# Designing a minibinder against FabG

An arginine projects from a target helix beside a run of leucine-rich loops. This site belongs to FabG, the 3-oxoacyl-[acyl-carrier-protein] reductase of bacterial fatty acid synthesis.

Target sequence: MERSALVTGGASGLGRAAALALKARGYKVVVLDLKRGEEDLPYVEGDVVREGDVERAVAEAMAQGPLFAVVNAAGVGLARKILGREGPHDLESFRKVVEVNLVGTFNVLRLAAWAMRENPPDGEGQRGVIVNTASVAAYEGQIGQAAYAASKGGVVALTLPAARELAEWGIRVVTIAPGLFDTPLLQGLPERAKASLAEQVPFPRRLGRPEEYAALVLHILENPMLNGEVVRLDGALRMAPG

Starting 68-residue minibinder: MKTYKVDEVGELLSDEDLLEALKGIKYLTENSSSLVFSDGSEVIIESDEPLTDEEFEKAVAHEVSLLM

Modelled complex:
Amino acid sequence: MERSALVTGGASGLGRAAALALKARGYKVVVLDLKRGEEDLPYVEGDVVREGDVERAVAEAMAQGPLFAVVNAAGVGLARKILGREGPHDLESFRKVVEVNLVGTFNVLRLAAWAMRENPPDGEGQRGVIVNTASVAAYEGQIGQAAYAASKGGVVALTLPAARELAEWGIRVVTIAPGLFDTPLLQGLPERAKASLAEQVPFPRRLGRPEEYAALVLHILENPMLNGEVVRLDGALRMAPG
Amino acid sequence: MKTYKVDEVGELLSDEDLLEALKGIKYLTENSSSLVFSDGSEVIIESDEPLTDEEFEKAVAHEVSLLM
């Protein structure tokens, strides 16, 4: 029976690229997202912060085949200074970013790992792989990224303890920290505006392609020695303070 | 400060005109605007001084990059 995969945030951007690459590799892919994408993939409408939504997505993936791969690509951004013109940063939006990016990632991880523990181990002893998505902002957060950087820093920090705990089950946990990628948030901008961002990337002096993120996801799945690590995928980008 | 949903603005203009829609928002607000994207991401566009079109385009690109 072909193995299944669950991709959160799989309707667009990096998650969509990962979902398509997994499908092309032969996985039965289920997408969990707030809205349906344009691809003809099994889809569960839901929010990563809702236990029931994630339970339904995991159950759907298990119905497609043994759940082996999970890609946590769902997330939200927030650009907001701690001291705004009209007052301090509102606590509710800070809490929301942490909840979606960090708590949501953990919610998917814990429920997917519970399902994966029942899989028979493969020839390497593996029962599953969970790929989380952080950001280079976890390392070089810019002015305005306090909430986003904190949430993604939490995902970075979560990686090793999760990998260590799940090792006895043959479940690996690896995190990708992308730099600047050409995703829907940027695709509405003219090429000259995107060029100003691309100039910050030392090599290859362009924005990353979503397919490059997906290629790393596939490699992580296929290389059992990658475990408990955070891989920056950023062309040696190091963001200036602002 | 007024909040705008970017997908609503984008539906009025082509994707290649999103930056022009954002420039229109700049001229309609006094000091700052909050932009909310369809995935729930948010930025604030602010300026104390009039910006050239090129300066505005760079400012928007920078703010959007903070969502990554």
């Amino acid at each position: 029976m072909e193995r299944s995969a669950l991709v959160t945030g799989g309707a667009s951007g990096l998650g969509r690229a990962a979902a398509l690459a997994l499908k092309a590799r032969g996985y039965k892919v289920v997408v969990l997202d707030l809205k349906r994408g344009e691809e003809d993939l099994p889809y569960v409408e839901g929010d990563v912060v809702r236990e029931g939504d994630v339970e339904r997505a995991v159950a759907e993936a298990m119905a497609q085949g043994p759940l082996f791969a999970v890609v946590n690509a769902a997330g939200v951004g927030l650009a907001r200074k701690i001291l705004g013109r009209e007052g301090p940063h509102d606590l509710e939006s800070f809490r929301k970013v942490v909840e979606v990016n960090l708590v949501g990632t953990f919610n998917v991880l814990r429920l997917a790992a519970w399902a994966m523990r029942e899989n028979p181990p493969d020839g390497e002893g593996q029962r599953g792989v969970i790929v989380n998505t952080a950001s280079v902002a976890a390392y070089e957060g810019q002015i305005g990224q306090a909430a986003y950087a904190a949430s993604k820093g939490g995902v970075v920090a979560l990686t090793l303890p999760a990998a260590r705990e799940l090792a006895e089950w043959g479940i690996r946990v690896v995190t990708i920290a992308p730099g600047l990628f050409d995703t829907p948030l940027l695709q509405g901008l003219p090429e000259r505006a995107k060029a100003s961002l691309a100039e910050q990337v030392p090599f290859p002096r362009r924005l990353g392609r979503p397919e490059e993120y997906a290629a790393l996801v596939l490699h992580i799945l296929e290389n059992p020695m990658l475990n408990g690590e955070v891989v920056r995928l950023d062309g040696a980008l190091r963001m200036a303070p602002g | 400060m007024k909040t705008y949903k970017v997908d609503e603005v984008g539906e009025l203009l082509s994707d290649e005109d999103l930056l022009e829609a954002l420039k229109g928002i700049k001229y309609l607000t006094e000091n700052s605007s909050s932009l909310v994207f369809s995935d729930g991401s948010e930025v604030i566009i602010e300026s104390d001084e009039p910006l050239t079109d090129e300066e505005f385009e760079k400012a928007v690109a920078h703010e959007v990059s903070l969502l990554m």

Every structure and binding effect here is predicted by computation, not measured. Each candidate makes substitutions in the baseline, the best binder so far. Residues belong to the binder unless assigned to the target.

1. What do V60E and V64M, both in helix 3, do? The candidate ranks far higher and becomes the baseline. V60 touched target L189, and V64 target L185 and L186. In a shifted pose, M64 takes over target L189, E60 has no steady partner, and E8 and E11 gain salt bridges to target R85 and R80, respectively. Neither substitution can be credited alone.

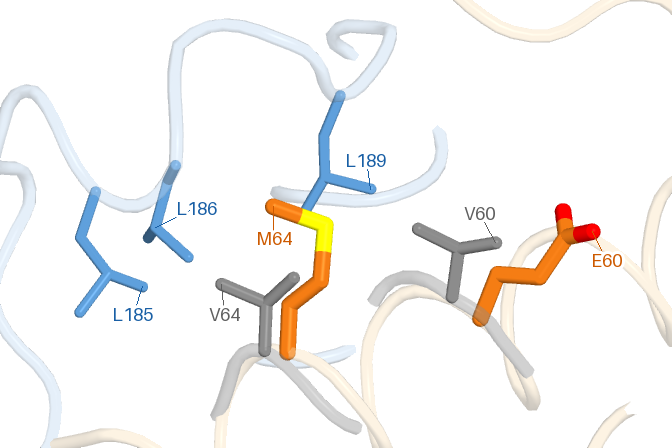
V64M and V60E near target L185, L186 and L189, with old side chains gray, new ones orange and target residues blue. In every panel, a dashed line is a polar contact in that particular model; the description keeps to bonds found in a majority of the models.

2. How do Y27L in strand 2 and H62F in helix 3 fare? They score far below the baseline. Y27 grazed target P190 and H62 rested against target G242. Both replacements remove polar groups, but no reliable pose emerges to show whether that matters.

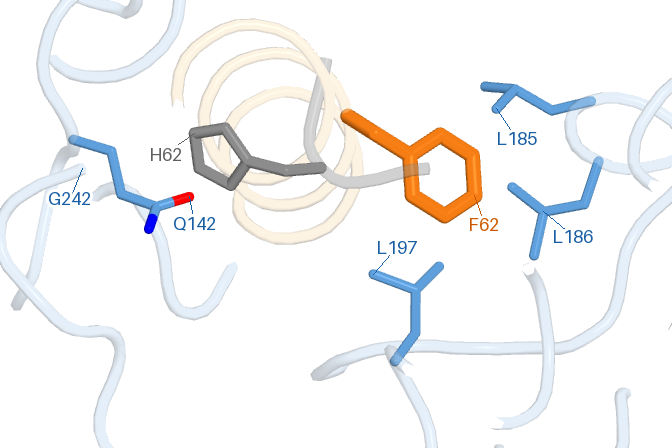
H62F overlaid on the baseline pose, near target Q142, L197 and G242.

3. What follows from S14F in helix 1 and L19M in helix 2? The modelled interface deteriorates sharply, leaving placement uncertain. S14 touched target L78 and hydrogen-bonded to the backbone of target A79, while L19 met target L185. Phenylalanine lacks serine's hydroxyl and may crowd the loop.

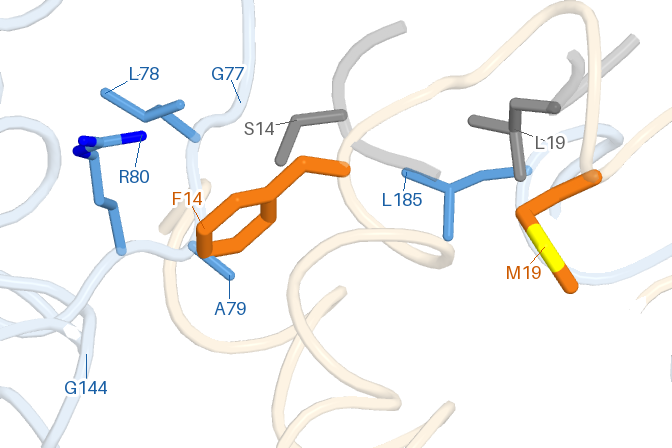
S14F and L19M overlaid on the baseline pose, near target L78, A79 and L185.

4. What about D17E in helix 2 with M68Q at the C-terminus? The pair is computed to be strongly unfavorable, with no dependable pose. D17 only brushed target K35, whereas M68 nestled among target L180, L185 and L186. A polar amide plausibly suits those leucines poorly.

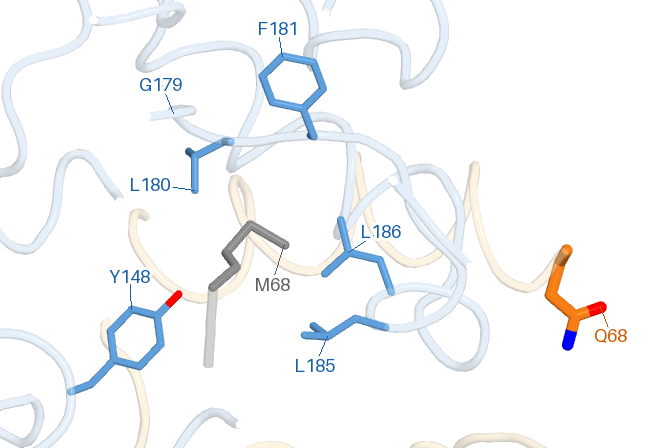
M68Q overlaid on the baseline pose, near target L180, L185 and L186.

5. Where do E11L in helix 1 and Y27T rank? Far lower, and the binder cannot be placed with confidence. Leucine cannot keep E11's salt bridge to target R80, perhaps a greater loss than Y27's glancing contact with target P190.

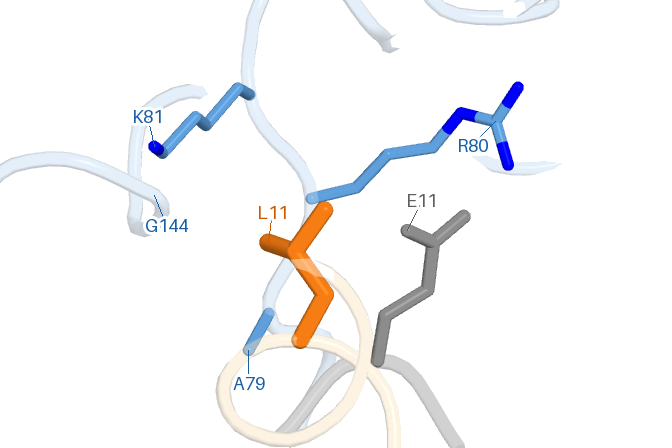
E11L overlaid on the baseline pose, near target A79, R80 and K81.

6. How does M68Q fare alongside E20D in helix 2? This candidate scores far below the baseline and lacks a trustworthy pose. E20 made a salt bridge to target K35 and a backbone hydrogen bond to target Q187. Aspartate has less reach, though a second setback with M68Q casts suspicion on losing methionine.

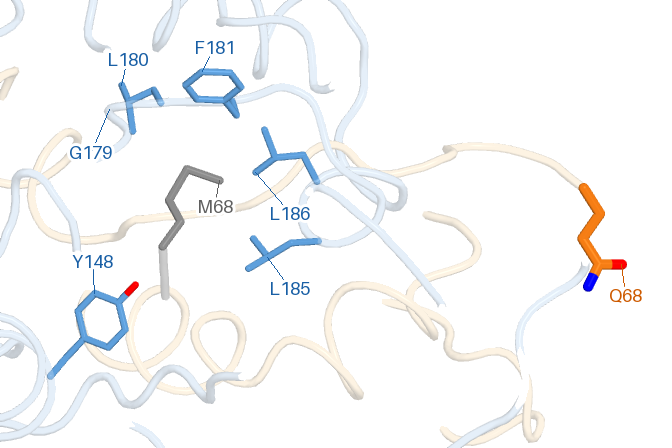
M68Q overlaid on the baseline pose, near target Y148, L180 and L186.

7. What happens with E16D in helix 2 and E57T in helix 3? The ranking is about the same, so the baseline stays. D16 loses a faint contact with target V76. T57 still lies against target R192 and A193 without the salt bridge to that arginine, suggesting this charge pair is dispensable here.

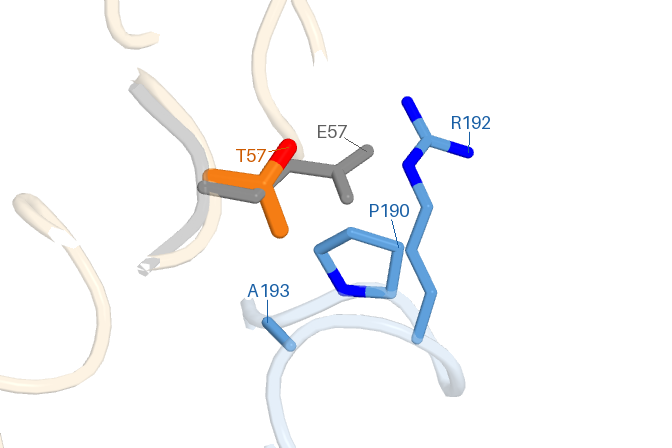
E57T beside target P190, R192 and A193.

8. What comes of T29D in strand 2 with the reversal E60V? The modelled interface improves, and this becomes the baseline. Position 29 has no steady target contact before or after. V60 regains the contact with target L189 that glutamate lacked, making nonpolar packing the likelier explanation. Elsewhere, D53 gains a salt bridge to target R192, and M64 replaces L67 against target L185.

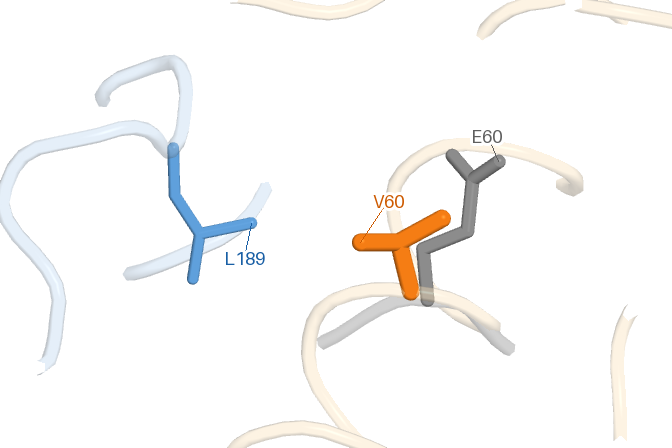
E60V beside target L189.

9. Do M64I and M68W help or hurt? They are expected to hurt greatly, and the pose is uncertain. Both methionines touched target L185 and L186, with M64 also reaching target L189 and M68 target L180. Branched isoleucine and bulky tryptophan may fit these leucines less readily than flexible methionine.

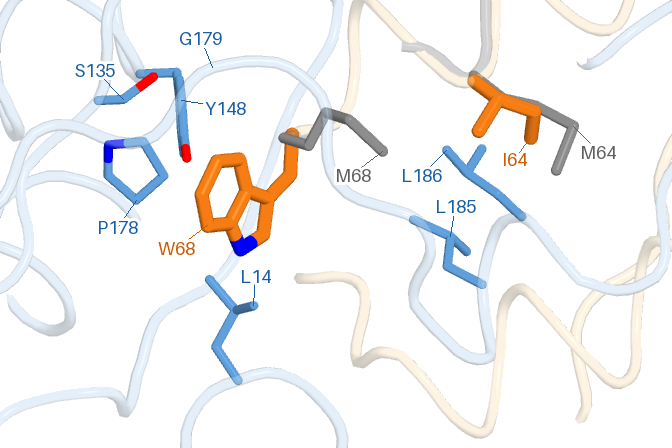
M68W and M64I with target Y148, L185 and L186.

10. What is the effect of E11A with L67A, at the end of helix 3? The candidate ranks lower. A11 keeps the backbone hydrogen bond to target A79 but loses the packing and salt bridge with target R80. A67 only skims target G77, L78 and A79, which leucine covered. Either truncation could explain the drop.

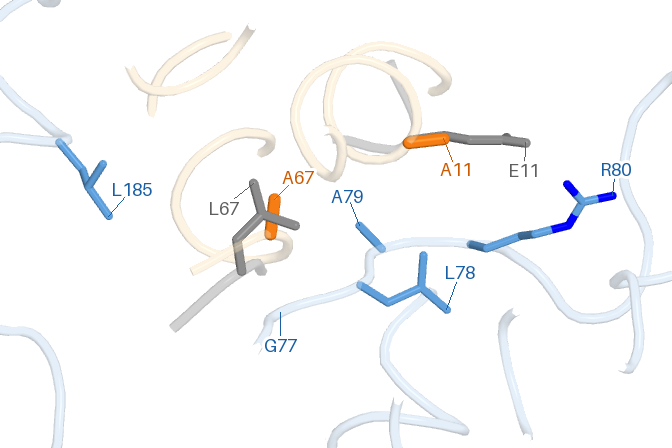
L67A and E11A along target G77, L78, A79 and R80.

11. How do E11Y and the helix 3 substitution S65N score? Far below the baseline, without a reliable pose. Tyrosine removes the charge that paired with target R80, and asparagine may be too large where serine met target L197.

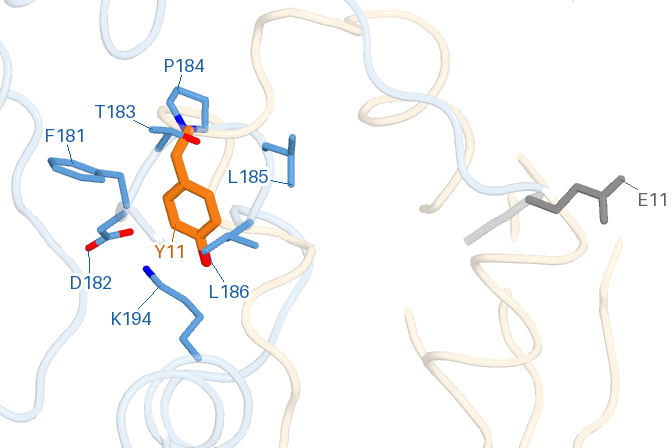
E11Y overlaid on the baseline pose, with target F181, L185 and L186.

12. What do A61F in helix 3 and M68I bring? The pair is computed to be highly unfavorable, and its placement is doubtful. A61 sat against target L189, A193 and L197, where a ring may not fit. Isoleucine may also lack M68's reach toward target L180, L185 and L186.

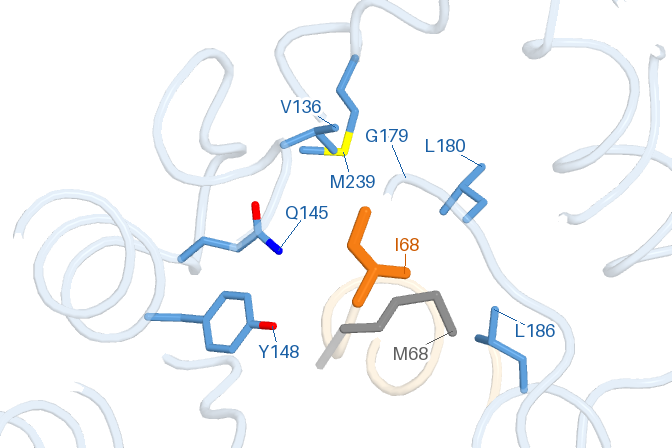
M68I near target Y148, L180 and L186.

13. What if helix 3 exchanges its acids through D53E and E57D? The candidate scores about level with the baseline and is not kept. Both positions retain salt bridges to target R192, whose flexible side chain seems to accommodate either length. Added contacts, including a salt bridge from D17 to target K35, bring no net gain.

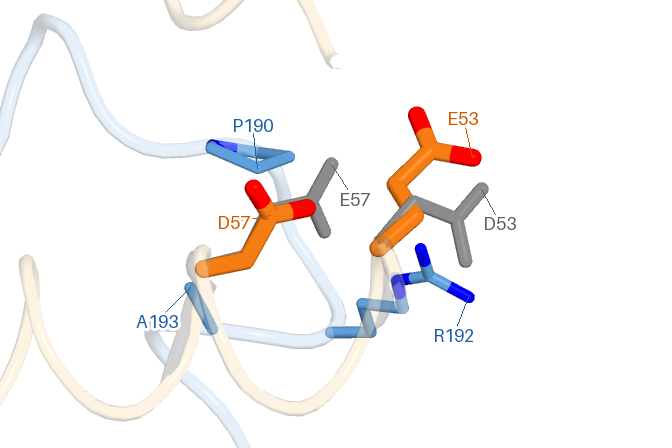
E57D and D53E around target P190, R192 and A193.

14. Where do D7E in helix 1 and L67F leave the design? It ranks far lower, with no convincing pose. D7 paired with target K81, and L67 lay along target G77, L78 and A79. Glutamate preserves the charge, so the rigid ring is the more natural suspect, though it is not tested alone.

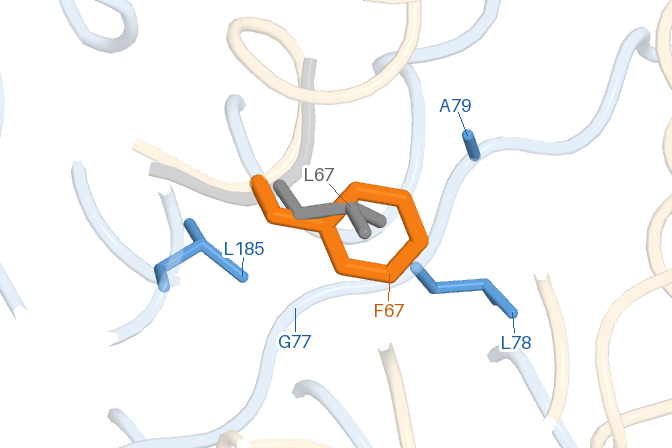
L67F near target G77, L78, A79 and L185.

15. How does the interface respond to E11M with E57D? In the model it deteriorates greatly, and the pose shifts. M11 touches target A79 but loses the backbone bond to it and the salt bridge to target R80. D57 still pairs with target R192 and is tolerated in candidate 13, which points toward E11M.

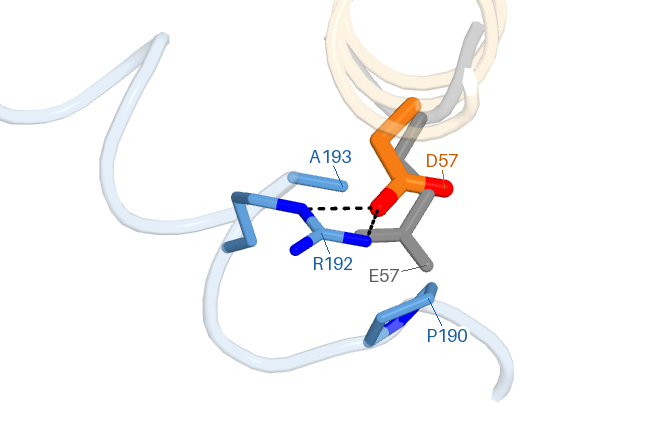
E57D beside target P190, R192 and A193.

16. What results from E20P and, in the following loop, L22P? Together they are expected to hurt badly. P20 loses glutamate's links to target K35 and Q187, while position 22 moves from target G188 to target L185 and L189. Proline restricts the backbone, which might explain why helix 1 also loses contacts.

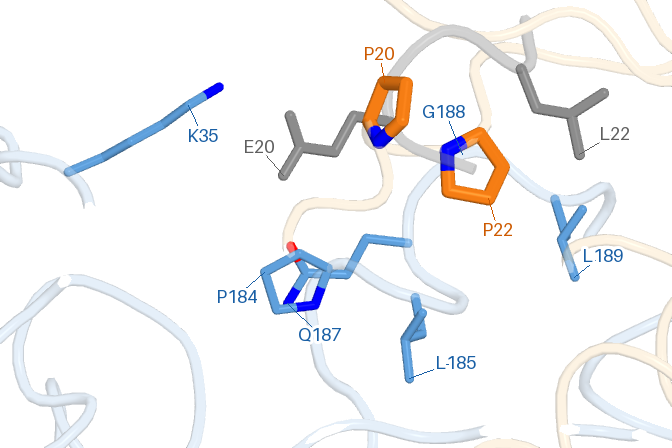
L22P and E20P near target K35, Q187, G188 and L189.

17. How do E11R and the helix 3 substitution L66I compare with the baseline? They score below it. R11 still touches target R80, but like charges replace the salt bridge, and the backbone bond to target A79 disappears. I66 keeps its contacts with target A79 and Q145 while trading target Q142 for G144. The charge reversal seems the likelier cost.

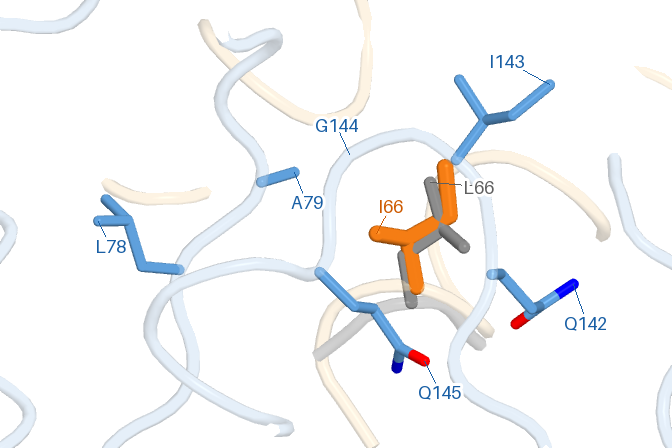
L66I near target A79, Q142, G144 and Q145.

18. What do G10A in helix 1 and E20S do? They are computed to be unfavorable. Position 10 grazes target A79 either way. S20 keeps the backbone hydrogen bond to target Q187 but forfeits the salt bridge to target K35. That may contribute, as may the loss of E11's backbone bond to target A79.

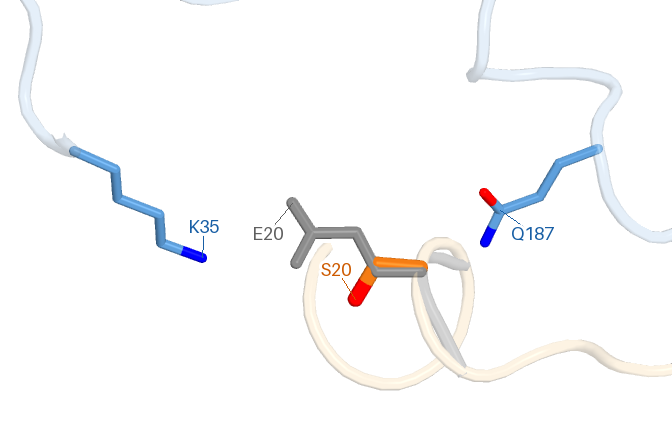
E20S beside target K35 and Q187.

The best design is candidate 8, which ranks far higher than the start and has a confidently predicted interface. With V60 restored, its net substitutions are T29D and V64M.

Final sequence: MKTYKVDEVGELLSDEDLLEALKGIKYLDENSSSLVFSDGSEVIIESDEPLTDEEFEKAVAHEMSLLM

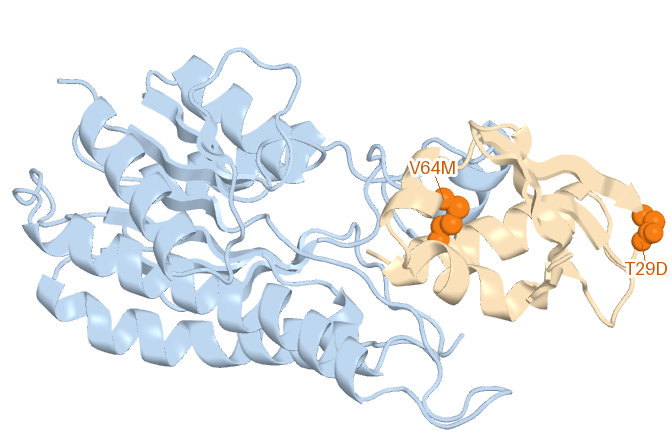
The final complex, with the target pale blue, the binder pale orange, and the T29D and V64M side chains as orange spheres.

The predictions favor a nonpolar core contributed by helix 3 and the C-terminus: valine at 60 against target L189, a small residue at 61, flexible methionines at 64 and 68 against target L185 and L186, and leucine at 67 along target G77 to A79. Around it they favor acids facing the target's basic residues, especially E11 at target R80 and probably E20 at target K35, with a small hydrogen-bonding residue at 14. The acids facing target R192 tolerate more variation.

Because substitutions come in pairs, these preferences are inferences. They argue for avoiding bulky rings at 14, 61, 67 and 68, polar replacements facing the target's leucines, prolines at 20 and 22, and loss of the negative charge at 11.